The surface covered by this nanobody is a mostly helical patch on the PTS lactose/cellobiose transporter subunit IIA from Holdemania filiformis. It brings together the target's N-terminal stretch and a helical segment from later in the chain, and it mixes aliphatic side chains with histidines and charged residues.

Target sequence: MNEFESFIINVIAYSGESKKFSVQALAAAKRGEFAEAENWLKKSHDSLKTANTNSFELMQKEVGSESFKVSLLMVHALDHLSSAEEKMESTEELIELLKIIDQKWKGEKNNA

Starting nanobody: EVQLVESGGGLVQAGGSLRLSCVASGIDISGLLMAWYRQPPGNERDWVATIWLEIISYADSVKGRFTVSRDNAKNTLYLQMNSLEPEDTATYYCWDPENFIWGQGTLVTVSS

Co-folded model of the target and the binder:
Amino acid sequence: MNEFESFIINVIAYSGESKKFSVQALAAAKRGEFAEAENWLKKSHDSLKTANTNSFELMQKEVGSESFKVSLLMVHALDHLSSAEEKMESTEELIELLKIIDQKWKGEKNNA
Amino acid sequence: EVQLVESGGGLVQAGGSLRLSCVASGIDISGLLMAWYRQPPGNERDWVATIWLEIISYADSVKGRFTVSRDNAKNTLYLQMNSLEPEDTATYYCWDPENFIWGQGTLVTVSS
């Protein structure tokens, strides 16, 4: 596999891994397991960091190439990266909301 | 539940042919980037081929001998292996990097 294809595959794979960890984070938060949720979210961030490193390498090679072509497969990979980033960010916001709801529920029970 | 199940491996003499199948369930693979990898005994997994839409790429070591195809009606990815050599001995894996899912693998042994 040439260097281009390797970077593309890595962007797709680590983006997929990030989405998977984001799903696990939200699932844990829905159970009230917020420490577990934060651990999954950290793993999601780490996978995205790897995906972004590969996307940066990919873009650096495209800009330096004499052919300077953007392939459909590259576009597909960057689409997955964008999707994974948005999924992770949305999950973070949902977890914060779930924490607020959990705190209000426990506060109401204690003040009753 | 998403699963990839490879089959079609076995023992074959050098110069022979095998067709591997990867049956997917729980997802529609028609729009996905899919890949074949192989792991020779005692070695790391090596890339074999990638397919996305009509775009197919092969490792140099298998070009002209291996053919990837997809049957969308059966949700199945194929690897046709011709002119097999002892160096092709490996466990062959189907991979969906977009969902970060590997199959369990199917063993191919090529005897001299």

In the starting complex, the binder's CDR3 lays W95, P97 and F100 along target I9, I12, A13 and E17, while its E98 hydrogen-bonds to target H76 and H80. From CDR2, W52 rests against target L72, L73 and H76, and S57 hydrogen-bonds to target E5. Binder L33 in CDR1 meets target I9, and binder W47 in the framework meets target M1.

Every structure here, and every gain, loss or lack of change, is estimated by computation rather than measured. Each variant adds mutations to the current lead, initially the starting nanobody. Target residues are always labelled as such, and all others belong to the binder.

## Variant 1: positions 59 and 100

A59->H/F100->L is predicted to bind better than the starting nanobody. In CDR3, F100 lies against target A13 and E17 and makes a backbone hydrogen bond to target K20. Leucine keeps the first two contacts and trades the hydrogen bond for packing against the lysine. Glutamate and lysine have hydrocarbon stems beneath their charged tips, which may suit an aliphatic neighbour.

In CDR2, A59 has no lasting contact, and H59 only grazes target M1. Elsewhere, W47 and S57 settle against target E5, while L33 leaves target I9. The benefit cannot be assigned to either mutation alone, and both enter the current lead.

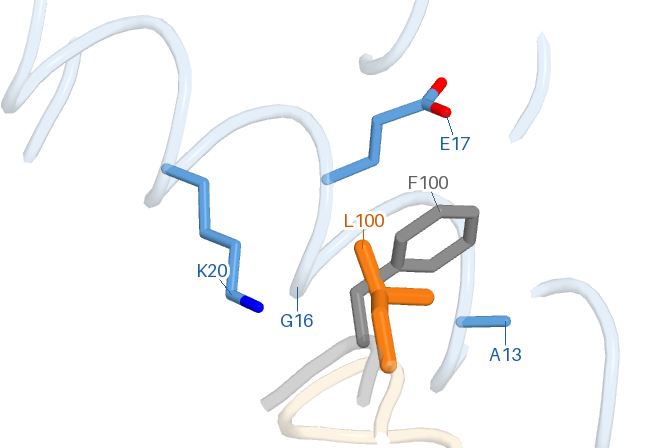
F100->L beside target A13, G16, E17 and K20, with the old side chain in gray, the new one in orange and target residues in blue. Each close-up shows one of several predicted models, with close polar atoms joined by dashes; the discussion ignores those that don't recur across predictions.

## Variant 2: positions 31, 33 and 100

G31->Q/L33->I/L100->K is expected to be a much weaker binder. In the current lead, G31 brushes target H76, L33 touches target I12, and L100 spans target A13, E17 and K20. The variant has no reliable modelled placement, so its contacts are unknown. A lysine near target K20 might be repelled, but either CDR1 mutation could also be responsible.

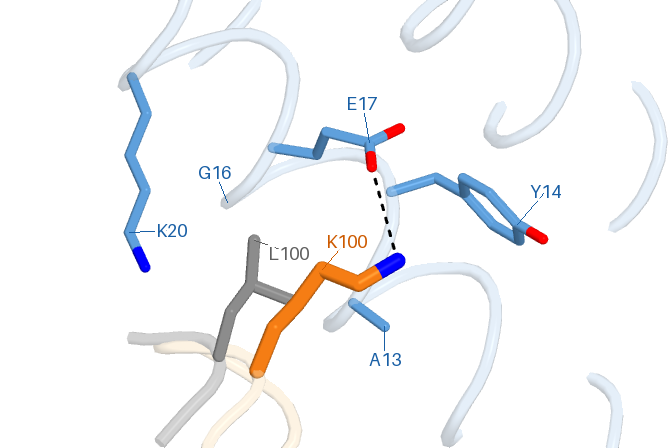
L100->K with target A13, Y14, G16, E17 and K20.

## Variant 3: positions 50 and 57

T50->I/S57->R is predicted to stabilize the complex greatly. Both sites are in CDR2. T50 only skims target E5 and I9, whereas the larger, nonpolar isoleucine sits firmly against both. S57 already hydrogen-bonds to target E5, but arginine forms a salt bridge with it and also reaches target L73.

Other contacts appear too: L33 meets target H76, I55 meets target L72, and D60 hydrogen-bonds to the backbone of target M1. Charge pairing and fuller hydrophobic packing plausibly both contribute, though their shares are unknown. This variant becomes the current lead.

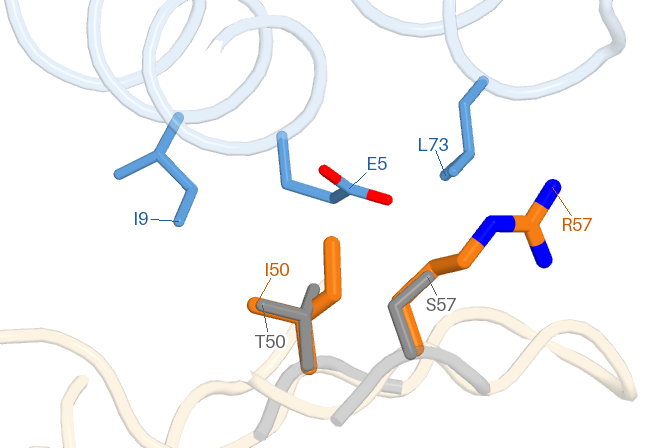
T50->I/S57->R with target E5, I9 and L73.

## Variant 4: positions 32, 56 and 97

The predicted effect of L32->Q/I56->T/P97->V is positive. Neither position 32 in CDR1 nor position 56 in CDR2 holds a stable target contact, before or after becoming more polar. In CDR3, valine covers target I12 and A13 just as proline does.

Next door, E98 regains two contacts seen in the starting complex, packing against target I12 and hydrogen-bonding to target H76. Removing proline's backbone constraint may let the loop settle, but the mutated residues' own contacts do not explain the gain. All three mutations are carried into the current lead.

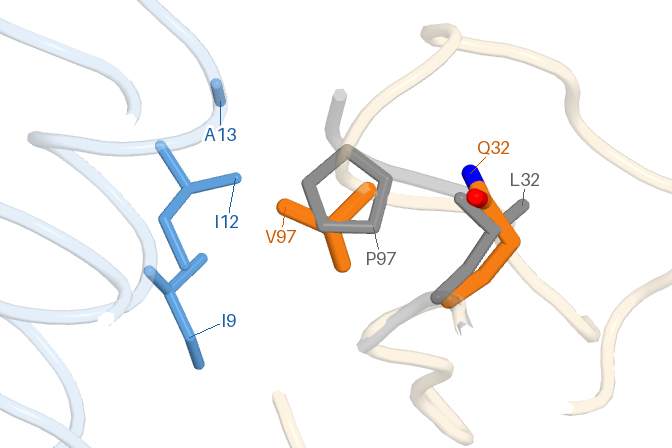
L32->Q/P97->V with target I9, I12 and A13.

## Variant 5: positions 50 and 57

I50->L/R57->W is predicted to be very harmful, and the current lead stays. No dependable arrangement of the complex emerges. Tryptophan cannot reproduce the salt bridge from R57 to target E5, and leucine branches differently from the isoleucine that fits against target I9. Lost charge, altered shape or both could account for the result.

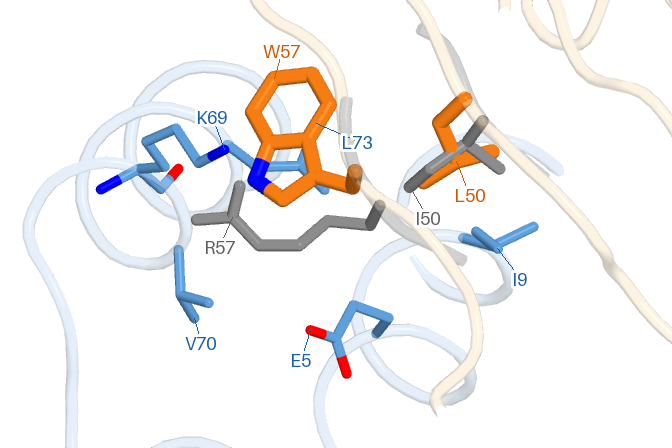
I50->L/R57->W with target E5, I9, K69, V70 and L73.

## Variant 6: positions 33 and 100

L33->P/L100->M is predicted to bind far worse and is set aside. L33 normally lies across target I12 and H76, and L100 across target A13, E17 and K20, but where their replacements sit is uncertain. Proline shortens the side chain's reach and removes a backbone hydrogen-bond donor, making it the likelier cause, although the flexible methionine is not cleared.

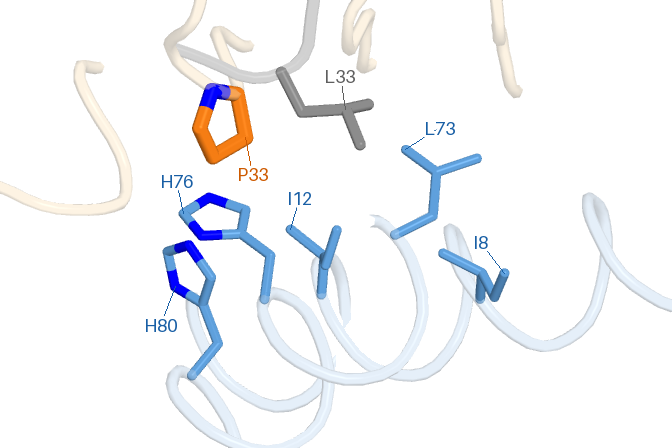
L33->P with target I8, I12, L73, H76 and H80.

## Variant 7: positions 50, 55 and 100

I50->V/I55->V/L100->V is predicted to destabilize the complex severely. Each mutation removes one carbon. V50 still touches target I9, while V55 in CDR2 keeps target L73 but loses target L72. V100 gives up target A13 and E17 and lies against target G16 and K20, with a backbone hydrogen bond to the latter.

The combined loss suggests that hydrophobic side chains here also need enough length to reach their partners. None of the valines is kept.

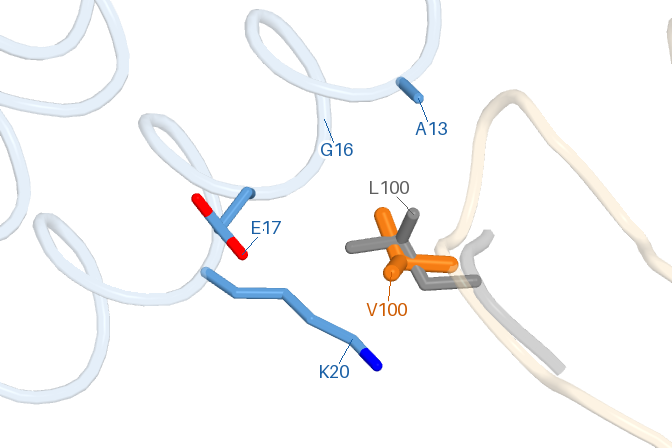
L100->V with target A13, G16, E17 and K20.

## Variant 8: positions 52 and 95

With W52->D/W95->L, the nanobody is expected to be a far weaker binder. In the current lead, W52 covers target L72, L73 and H76 and hydrogen-bonds to that histidine, while W95 covers target I9 and A13. The variant cannot be placed on the target with any certainty. Both mutations remove a broad ring, and aspartate would also bring a charge beside two leucines, probably a poor match.

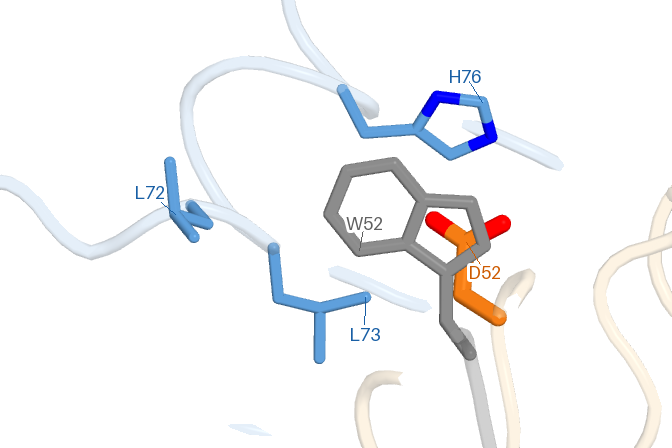
W52->D with target L72, L73 and H76.

## Variant 9: positions 58 and 97

For Y58->W/V97->A, the predicted effect is strongly negative. Position 58 in CDR2 makes only glancing contact with target N2, whichever ring it carries. The clearer change is in CDR3, where alanine scarcely reaches target I12 and A13, both well covered by valine. L100 picks up target G16, without rescuing the variant. Thinner packing at position 97 is a reasonable explanation, though the bulkier W58 may have its own cost.

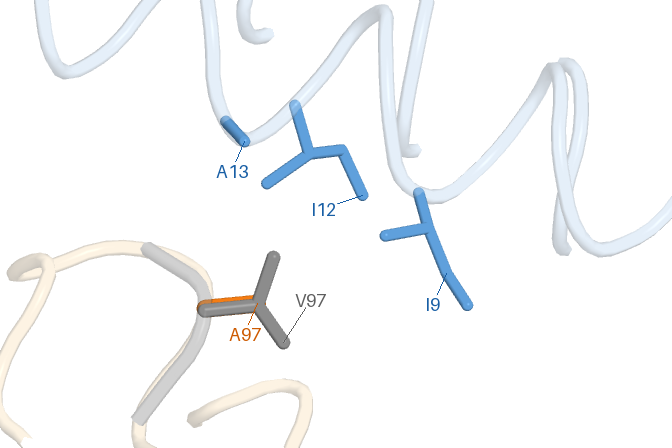
V97->A with target I9, I12 and A13.

## Variant 10: positions 52 and 97

W52->F/V97->P is predicted to bind worse than the current lead. Phenylalanine stays against target L73 and H76 but loses target L72, and without the indole NH it offers no hydrogen bond to the histidine. Proline retains target I12 and A13, while L33 loses target H76. The smaller ring seems an incomplete substitute, but the return to proline may contribute as well.

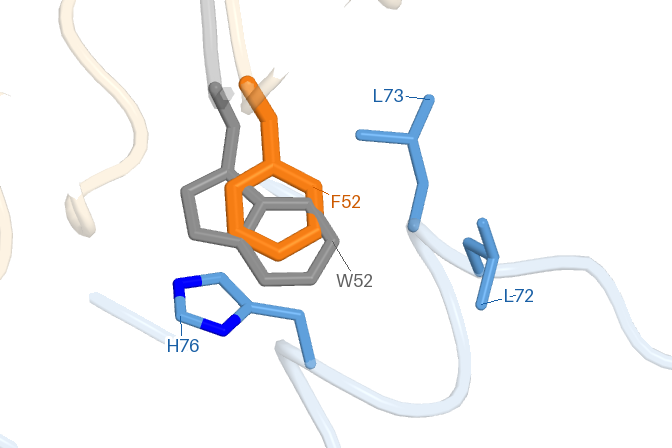
W52->F with target L72, L73 and H76.

## Variant 11: positions 57 and 97

R57->F/V97->F is predicted to be highly harmful. The model gives no trustworthy binding geometry from which to read new contacts. F57 lacks the charge that pairs with target E5, and F97 may be too large for the space that valine occupies over target I12 and A13. The current lead is unchanged.

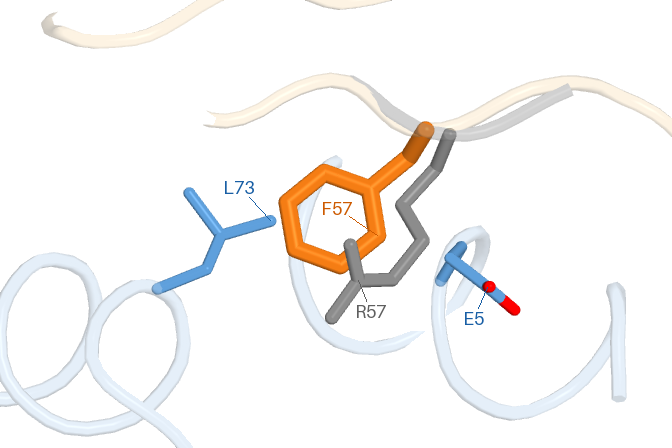
R57->F with target E5 and L73.

## Variant 12: positions 50 and 98

I50->T/E98->D is predicted to destabilize the complex substantially. Threonine exchanges packing against target I9 for a hydrogen bond to target E5. In CDR3, aspartate preserves the hydrogen bonds to target H76 and H80 but, being a carbon shorter, no longer touches target I12.

L33 also loses target I12 and H76, and W47 loses target N2, while L100 gains target G16. Hydrogen bonds apparently do not make up for the lost nonpolar contact, and neither mutation is adopted.

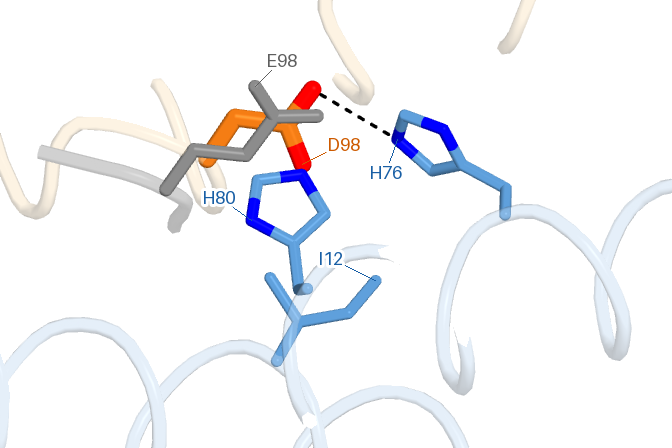
E98->D with target I12, H76 and H80.

## Variant 13: positions 52, 59 and 100

W52->L/H59->A/L100->F is expected to be a much weaker binder. Like phenylalanine earlier, L52 keeps target L73 and H76 but loses target L72 and the hydrogen bond. A59 drops a faint contact with target N2, and F100 returns to a backbone hydrogen bond with target K20 in place of packing.

The whole nanobody shifts: L33 leaves target H76 and gains target I9, and W47 exchanges target N2 and E5 for target M1. Losing the tryptophan may drive this, but the two reversions prevent a clean attribution.

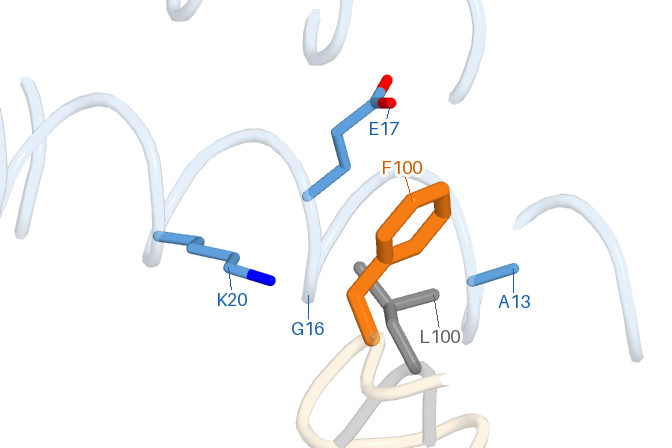
L100->F with target A13, G16, E17 and K20.

## Variant 14: positions 33, 95 and 98

The predicted effect of L33->I/W95->L/E98->H is sharply negative. In the current lead, these sites together cover target I9, I12, A13, H76 and H80, whereas the variant finds no well-defined position. Histidine is unlikely to mimic a carboxylate that accepts hydrogen bonds from both target histidines. The other two mutations have each appeared in a poorly faring variant, never alone, so all three remain suspect.

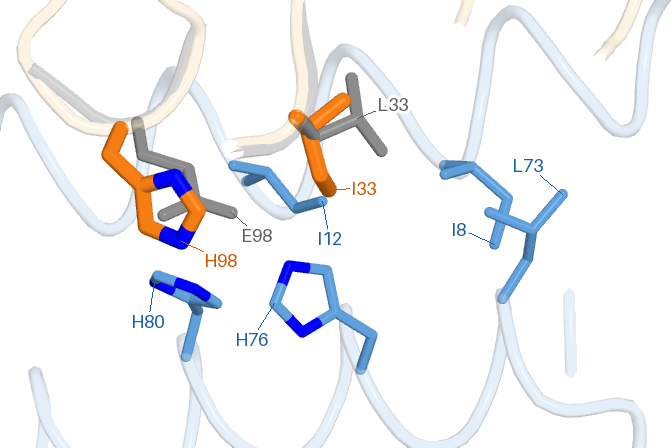
L33->I/E98->H with target I8, I12, L73, H76 and H80, the variant being overlaid on the earlier design's pose.

## Variant 15: positions 57, 59 and 97

R57->L/H59->A/V97->P is predicted to bind much worse, and its placement is unresolved. H59 only brushes target N2, and proline has previously covered target I12 and A13 as valine does. Because A59 and P97 both occur in the starting complex, suspicion falls mainly on L57, which cannot form a salt bridge with target E5.

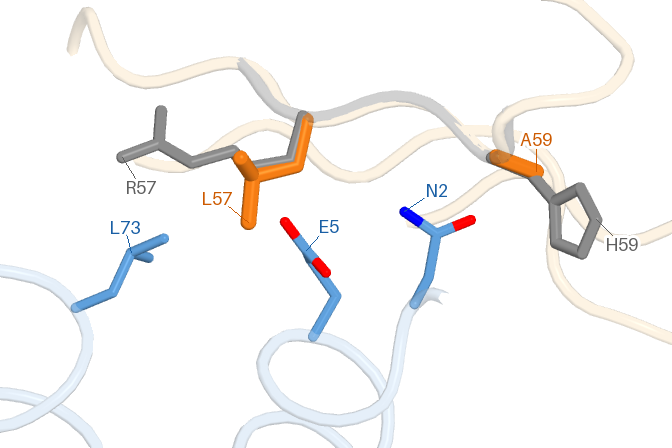
R57->L/H59->A with target N2, E5 and L73, the variant being overlaid on the earlier design's pose.

## Variant 16: positions 55 and 59

I55->F/H59->N is predicted to be harmful. Isoleucine touches both target L72 and L73, but phenylalanine holds only the first. Asparagine, like histidine, just grazes target N2, and L33 loses target H76. The flat ring may fit the leucine pair less well than a branched chain, although an effect of N59 cannot be excluded.

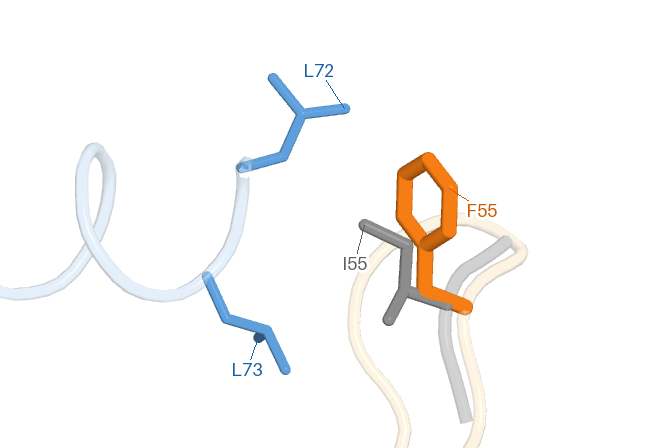
I55->F with target L72 and L73.

## The resulting design and what the target favors

The best design overall is variant 4, carrying L32->Q/T50->I/I56->T/S57->R/A59->H/P97->V/F100->L. It is predicted to bind far better than the starting nanobody, though confidence in its modelled interface is only moderate.

Final nanobody: EVQLVESGGGLVQAGGSLRLSCVASGIDISGQLMAWYRQPPGNERDWVAIIWLEITRYHDSVKGRFTVSRDNAKNTLYLQMNSLEPEDTATYYCWDVENLIWGQGTLVTVSS

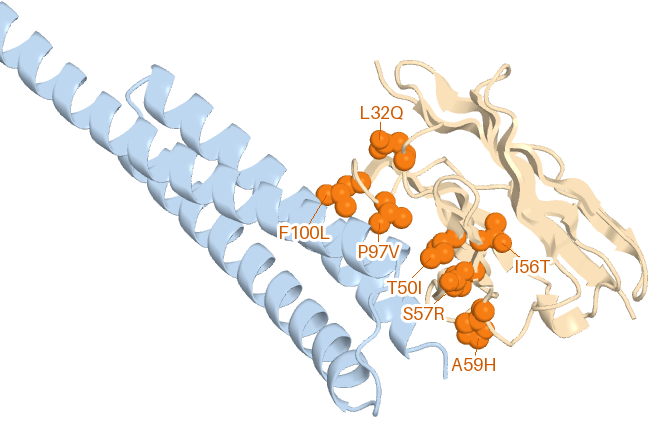
The whole final complex, with the target in pale blue, the binder in pale orange and side chains that differ from the start as orange spheres.

The predictions favor a hydrophobic interface with two charged anchors: arginine at binder position 57 to pair with target E5, and glutamate at 98 to bridge target H76 and H80 while touching target I12. They also favor tryptophan at 52, which combines broad coverage of target L72 and L73 with a hydrogen bond to target H76.

Around these, the preferred side chains are nonpolar and closely sized. I50 and W95 join framework W47 on target I9, I55 spans the target's leucine pair, L33 and V97 cover target I12, and L100 lies over target A13, E17 and K20. Positions 32 and 56 make no lasting contact and accept polar residues.

Since mutations always come in groups here, each single-site preference is an inference. With that limit, the predictions argue against hydrophobic replacements for R57, smaller residues at W52 or W95, shortening E98, proline or isoleucine at 33, and either trimming the aliphatic contacts or swapping them for bulky rings.